# Swapping side chains on a minibinder for ferredoxin–NADP reductase

The target is ferredoxin–NADP reductase from Oenococcus oeni.

Target sequence: MDNEIFDIAIIGAGPAGLFAQFYAGLRELKTALIEATPRIGGQITALYPEKTILDVAGFLGISGRDLVNELKLQTDLVDSKTFLNSEVTNLKKIASHFEIEINHHASFLAKSVIIASGNGSFSPRKIDVPGSSEAEQSGMLTYLLPGLSEVADKDFAVVGGGNTAVDYAVELIDHDCHVSLIHRRDNFRAMESSVTKLKNSRRTNFLTPMKITGLSPKKEKLEIELQSVPDGAVKRVSVDRLIGGFGFTASSRTINQWEEFPEQFNQGFLTNEAQMTSIAGIFAIGDASIYPGKSDLIATAFGEAPTAINQAVNYFDPDRGGPQHSTSLNKKEVFKHDRIKSRYNS

Starting binder sequence: SEKVTIRIEGDSPEALEKALYEILERALELGGEVYIEWDGNELTIEVEGLPKEALERIKELAEKIARETGVKVKIRIKEEK

Here is the predicted structure of the unmutated complex.
């Protein structure tokens, strides 16, 4: 039974939500960042982690993955809670607070809510073979790249023949992994430069034309049963992890069953200039919000996040005062953190 | 139920990406479920969970993109179990 009360609950851990979490920390607010998927980053990390983004101020081109990493470094500097694998299944007004229901059974209380979940959800297309459910439950079968800090020399298998699978394999090779690339055909339908890089790497083992017919998680390794497409011959390989690169399913079926469900226009929550929705105390930013003149850009969302945070404070604590001038933030406890000093001096 | 399968072929990753974003945005606005796969210079987009009229609008958008960007588009509307 958790009776913890947050100042702000932020729903969605894409770039907008991550920056809102950091800015709320600079305001010394108690926040919960709630993300339905196992990973932060939202649409960028789900679809295009390696795409260069040219229109984020302060960066002369930055990949989606690197942008999310920079935002994570910011959020690590502040005292906040992040709840992954946590779908908001209901939002209910209780007296002066909101009750946020997670996964149909857990809940939190917050004084205000910021919706930053965008206008869709993304889930990978999954392998359906004997043993695939067990392999996924063990963590040996995934559909997104793992954290890459300690993966060197591990054996990965990646299955698929398009850009998703090839991009995963290239990223793993770039982090000194060994990769068995599994596909039903000998040729890959991906960027030529990426395929050439894999063909020239001693770390790549092509298992083509082959299909996966079964998975068996063992204590330390995942056993993959393969079948040669031309002749049906069976082969077994053992790897540390298997990553499915078959693409994604995107759905607009957001949860419209919340008891406090703000008014929408064109699948976005209609907001005023304060980023407040039709429900007092509930705000929306990023692709979750819509208003006249809105541009659906990361840069726009980064401006919306401080506005929403400061207006949420005005909503639940109007005597607190306005935001601090940016130059006065250098004296905050969070600025004295060793990671900021180390980054500046490296 | 019915679904539309759109296969988009082109030599420009930028053109394929633009096509992806435009079709995805429209399909989600209409309330559809979207499957996406890149296979080399081919982009496969399957949209379902929409009435036939909305699927025809998605088809028309894909054809417009083909005219504007020069990508090749093959489109099928299929009934699924």
């Amino acid at each position: 039974m958790d009776n913890e009360i947050f100042d702000i609950a932020i729903i969605g851990a894409g770039p907008a939500g991550l920056f809102a979490q950091f800015y709320a920390g600079l305001r010394e607010l108690k926040t919960a960042l709630i993300e339905a998927t196992p990973r932060i980053g939202g649409q960028i990390t789900a679809l295009y982690p390696e795409k260069t983004i040219l229109d984020v101020a302060g960066f002369l081109g930055i990949s989606g993955r690197d942008l999310v990493n920079e935002l994570k470094l910011q959020t690590d500097l502040v005292d906040s809670k992040t709840f992954l694998n946590s779908e908001v299944t209901n939002l209910k007004k209780i007296a002066s607070h909101f009750e946020i229901e997670i996964n149909h059974h857990a809940s939190f209380l917050a004084k205000s809510v910021i919706i930053a979940s965008g206008n869709g959800s993304f889930s990978p297309r999954k392998i359906d073979v004997p043993g695939s459910s067990e392999a996924e439950q063990s963590g040996m079968l995934t559909y997104l790249l793992p954290g890459l800090s300690e993966v060197a020399d591990k054996d990965f298998a990646v299955v698929g023949g398009g850009n998703t699978a090839v991009d995963y394999a290239v990223e793993l090779i770039d982090h000194d992994c060994h990769v068995s690339l599994i596909h039903r055909r000998d040729n890959f339908r991906a960027m030529e430069s990426s395929v050439t890089k894999l063909k020239n790497s001693r770390r790549t083992n092509f298992l083509t034309p082959m299909k996966i017919t079964g998975l068996s998680p063992k204590k330390e390794k995942l056993e993959i049963e393969l079948q040669s497409v031309p002749d049906g011959a069976v082969k077994r390989v053992s790897v540390d992890r298997l990553i499915g690169g078959f693409g994604f399913t995107a759905s607009s079926r957001t949860i419209n069953q919340w008891e406090e469900f703000p008014e929408q226009f064109n699948q976005g929550f209609l907001t005023n200039e304060a980023q407040m929705t039709s429900i007092a105390g509930i705000f929306a930013i990023g692709d979750a919000s819509i208003y006249p003149g809105k541009s659906d850009l990361i840069a726009t969302a980064f401006g919306e996040a401080p506005t929403a945070i400061n207006q949420a404070v005005n909503y639940f604590d109007p005597d607190r005062g306005g935001p601090q001038h940016s130059t006065s933030l250098n004296k905050k406890e969070v600025f004295k953190h060793d990671r900021i000093k180390s980054r500046y001096n490296s | 139920s019915e679904k539309v399968t759109i296969r988009i072929e082109g030599d420009s990753p930028e053109a394929l990406e633009k096509a992806l974003y435009e079709i995805l945005e429209r399909a989600l606005e209409l309330g559809g479920e979207v499957y996406i796969e890149w296979d080399g210079n081919e982009l496969t987009i399957e949209v379902e969970g929409l009435p036939k009229e909305a699927l025809e609008r998605i088809k028309e958008l894909a054809e417009k993109i083909a005219r504007e960007t020069g990508v090749k588009v093959k489109i099928r509307i299929k009934e699924e179990k």

All structures and binding changes here are computed predictions, not lab measurements.

## The binder's strands and first helix

Problem: Is predicted binding tighter or looser after the binder swaps D39E and T44W?

Solution: Neither, really. D39E lengthens an acidic side chain on strand 2, and T44W puts a large aromatic on strand 3. The binder has no reliable placement on the target before or after, so the starting design remains the parent sequence, the one each new variant is built on.

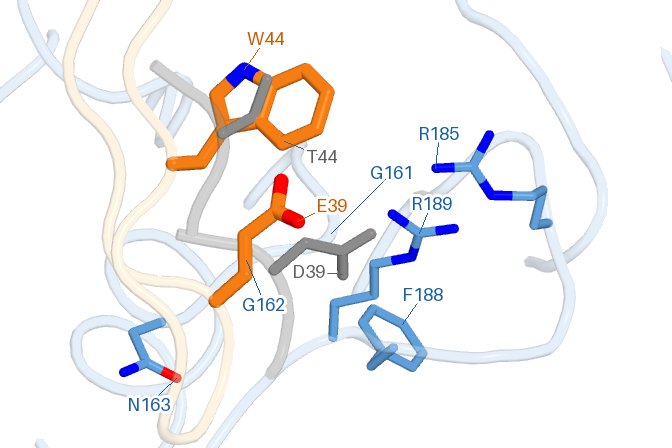
D39E and T44W with target residues including N163, R185 and R189; old side chains are gray, new ones orange and target residues blue. In every panel, a dashed line is a polar contact in that particular model; a bond that most other predictions lack is treated as absent in the text.

Problem: Quick check on Y21W with D39E: predicted gain, loss, or wash?

Solution: A wash. Enlarging the ring at position 21 on helix 1, alongside the longer acid, leaves the docking just as uncertain. Neither swap is kept.

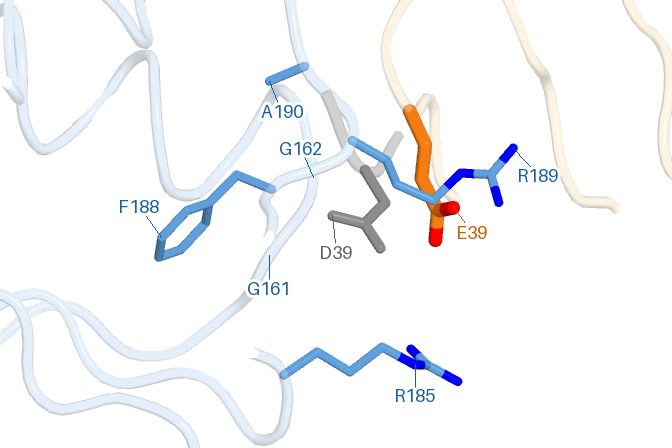
D39E with target residues including R185, F188 and R189.

Problem: True or false: E17W with D39Y changes predicted binding very little.

Solution: True. Trading acids for aromatics on helix 1 and strand 2 offers more surface to bury, but no convincing interface forms. The parent sequence stays.

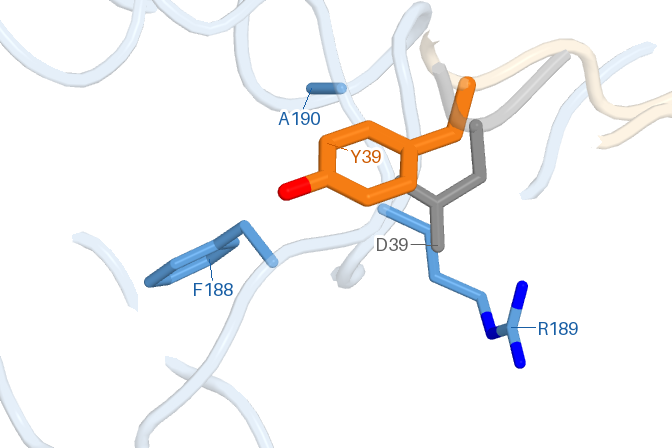
D39Y with target F188, R189 and A190, the old binder overlaid on the new pose.

Problem: Suppose L24Y and D39E go in. Is binding predicted to drop?

Solution: No, it is predicted to stay equally poor. With tyrosine replacing leucine on helix 1, the binder still finds no definite site, and the variant is dropped.

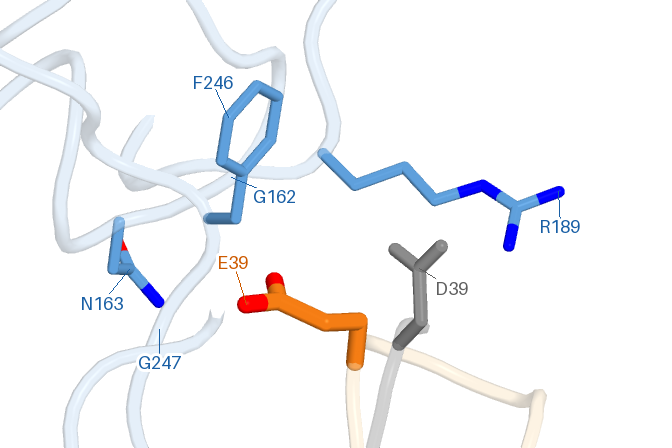
D39E with target residues including N163, R189 and F246, the old binder overlaid on the new pose.

Problem: Is the variant with L24F and D39E a weaker or stronger partner?

Solution: Neither, by prediction. Phenylalanine offers tyrosine's ring without its hydroxyl, and the docking stays unresolved. The parent sequence is unchanged.

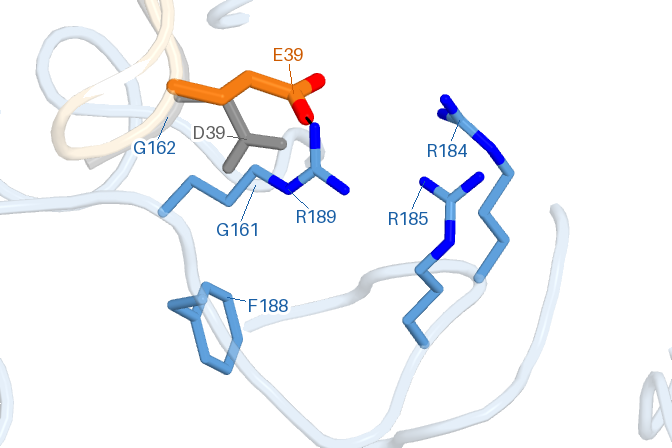
D39E with target residues including R184, R185 and R189.

## Around the binder's second strand

Problem: Should we expect tighter or looser binding after W38Y and D39E?

Solution: Neither, really, yet this variant becomes the parent sequence. Strand 2 now carries a smaller aromatic beside a longer acid, though there are still no trustworthy contacts to suggest an advantage.

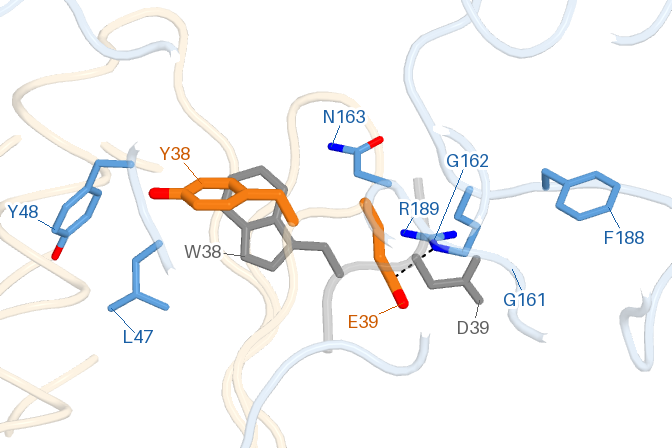
W38Y and D39E with target residues including L47, Y48, N163 and R189.

Problem: Y21L with Y38W: gain, loss, or wash?

Solution: A predicted wash. Removing the ring from helix 1 while restoring tryptophan on strand 2 leaves the binder without a clear placement. Y21 and Y38 stay.

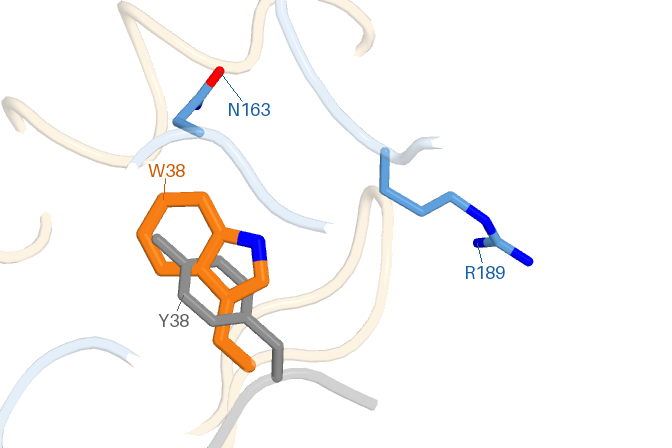
Y38W with target N163 and R189, the old binder overlaid on the new pose.

Problem: True or false: G31D makes little difference to modelled binding.

Solution: True. Aspartate adds charge and restricts the backbone in the loop before strand 2, but the complex remains ill defined. The glycine is retained.

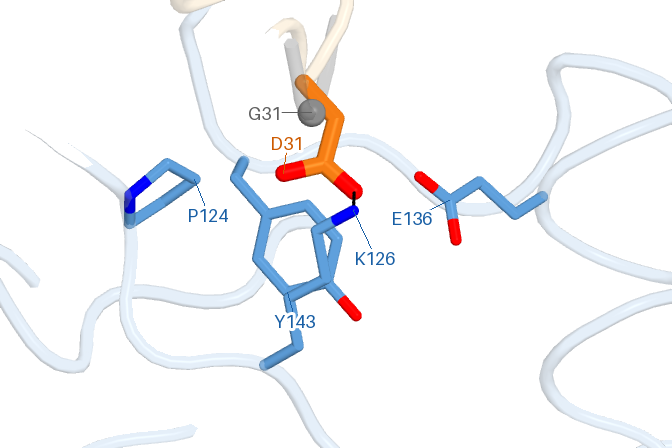
G31D with target P124, K126, E136 and Y143, the old binder overlaid on the new pose.

Problem: Assume Y38F is introduced. Is binding predicted to drop?

Solution: No, it is predicted to stay about level. Only a hydroxyl is removed, and since neither version docks reliably, this says little about that group's role. Y38 stays.

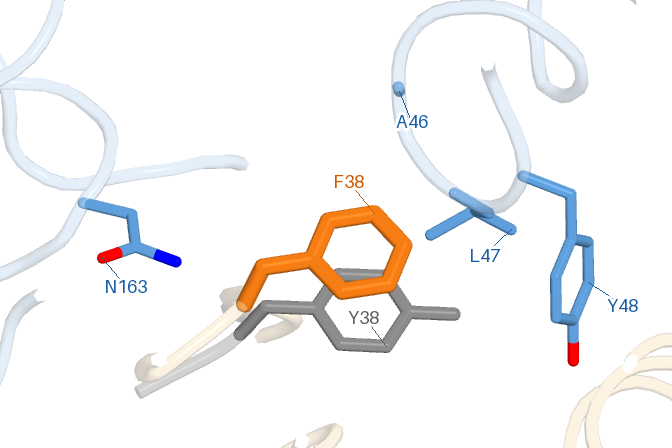
Y38F with target A46, L47, Y48 and N163.

## The binder's helix, strands and loops together

Problem: Is the variant with L24V, E25F and V71I a weaker or stronger partner?

Solution: Stronger, the prediction says, and a credible docking appears. On helix 1, the smaller V24 grazes target F122 and A250, while F25 rests against target Q267. The binder's loop residue I71 makes no consistent target contact.

Less bulk at 24 and a hydrophobic ring instead of an acid at 25 may help the helix settle, but no swap can be credited alone. All three join the parent sequence.

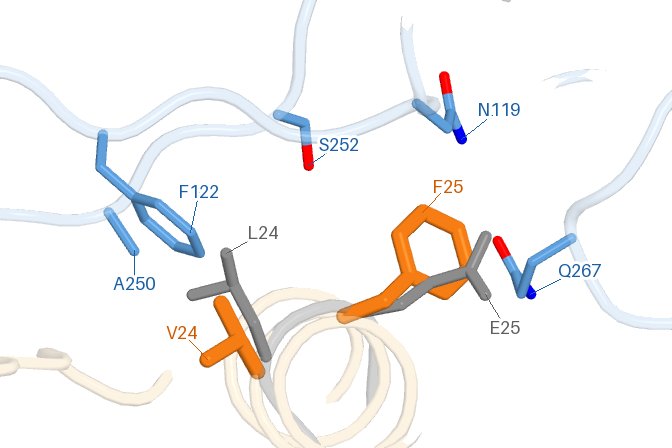
L24V and E25F with target residues including F122, A250 and Q267, the old binder overlaid on the new pose.

Problem: Tighter or looser binding after E29Y, I36F and L50V?

Solution: Probably looser, as modelled. On strand 2, I36 lies against target F122 and shares a backbone hydrogen bond with target F248. F36 keeps both and adds packing against F248. On helix 1, Y29 loses E29's light touch on target Q267, while binder loop position 50 has no steady contact either way.

The binder shifts. Its Y21 meets target A46 and L47, but its F25 leaves target Q267 and its E37 leaves target F246. A like-charge pairing of binder E17 with target D287 gives way to another, binder E14 with target E50. These mixed changes single out no cause, and the variant is dropped.

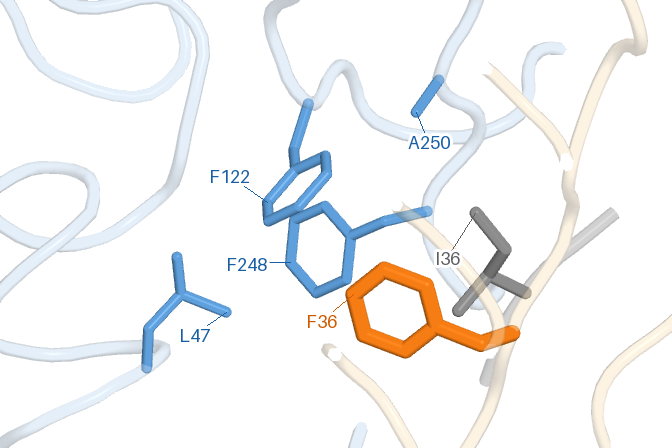
I36F with target L47, F122, F248 and A250.

Problem: Quick check on R7E, G10Y and Y38T: gain, loss, or wash?

Solution: A large predicted loss, with no dependable docking left. In the parent sequence, Y38 nestles against target L47, Y48 and N163, and its backbone hydrogen bonds to N163. Threonine is probably too small to cover that surface. Binder G10, in a loop that brushes target K51, may also have no room for tyrosine.

R7E on strand 1 could in principle relieve repulsion from target R189, but the effects cannot be separated. None of these swaps is kept.

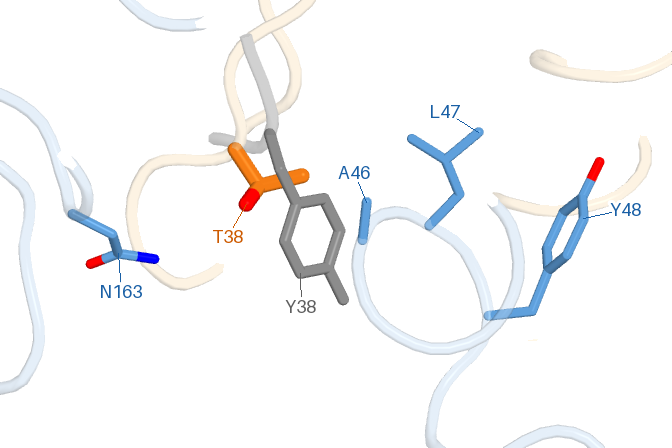
Y38T with target A46, L47, Y48 and N163.

## The target surface around F122 and A250

Problem: True or false: L28I with I36F changes predicted binding very little.

Solution: True. On helix 1, L28 touches target S251, and I28 extends that to A250 and S252. Binder F36 adds packing against target L47 and F248 while preserving the F122 contact and the backbone bond.

As the pose moves, binder E17 leaves target D287 to lie against Y48 and K51, hydrogen bonding to Y48. Meanwhile, binder Y35 and E37 lose target T249 and F246, respectively. Gains and losses may cancel, and the parent sequence stays.

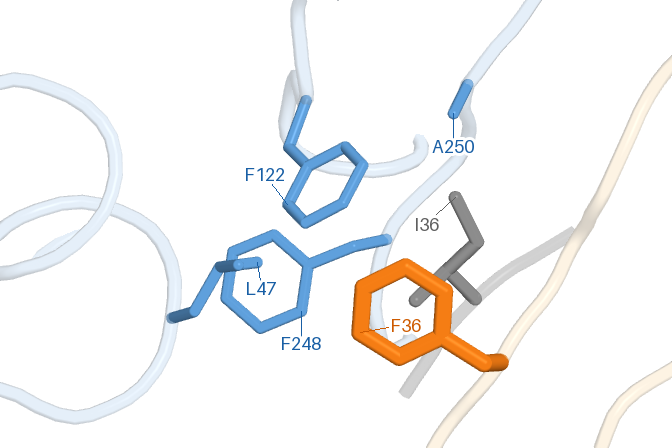
I36F with target L47, F122, F248 and A250.

Problem: Assume I36F goes in alone. Is binding predicted to drop?

Solution: No, it is predicted to rise, and the swap is kept. Where isoleucine leans on target F122, the ring reaches A46, L47, F122 and F248, with the backbone bond to F248 intact. It plausibly fills this hydrophobic patch better.

The binder shifts, bringing its E17 and Y21 against target Y48 and its L20 against target L47. E17 also escapes the like charge of target D287, while binder F25 and Y35 give up target Q267 and T249, respectively. The earlier companions of I36F, either L28I or the E29Y and L50V pair, apparently masked its benefit, though the contacts do not clearly show how.

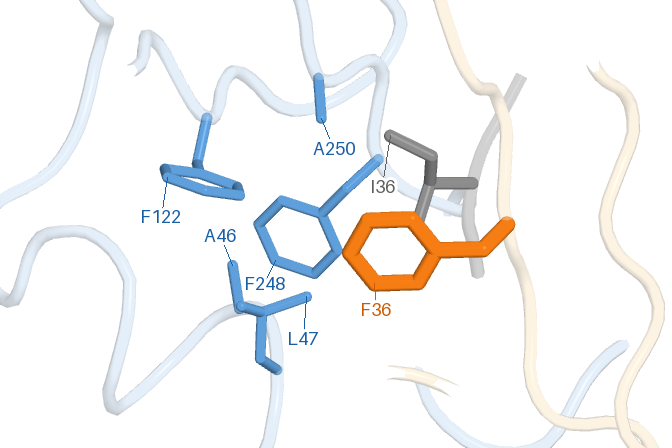
I36F with target A46, L47, F122, F248 and A250.

## The whole interface

The best design carries L24V, E25F, I36F, W38Y, D39E and V71I. It is predicted to bind far better than the start, with moderate confidence in the modelled interface.

Final sequence: SEKVTIRIEGDSPEALEKALYEIVFRALELGGEVYFEYEGNELTIEVEGLPKEALERIKELAEKIARETGIKVKIRIKEEK

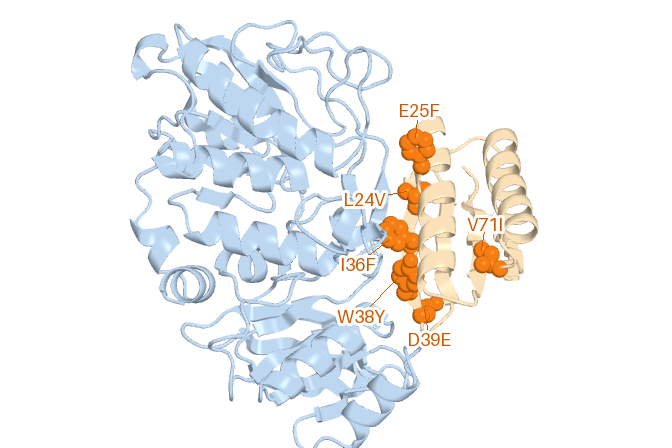
The final complex, with the target pale blue, the binder pale orange and side chains that differ from the start as orange spheres.

The predictions favor a binder whose strand 2 grips the target backbone to backbone: binder V34 with target A250, F36 with F248, and Y38 with N163. Phenylalanine at 36 has the clearest support, since it helps as a lone swap. Beside it, binder Y35 lies against target R125, G247 and F248. An aromatic at 38 looks prudent, although threonine was only tried alongside other swaps.

On helix 1, the favored design sets aliphatic L20 and V24 against target L47, E17 and Y21 against target Y48, and L28 along target A250 to S252. Acids at binder positions 39 and 42 suit target R189, forming salt bridges, though binder R7 leaves a like charge nearby.

The predictions argue against combining R7E, G10Y and Y38T, and against adding L28I, or probably the E29Y and L50V pair, to F36. Extra aromatics alone are no recipe: what they favor is a hydrogen-bonded strand with a ring placed where it can reach the target's hydrophobic patch.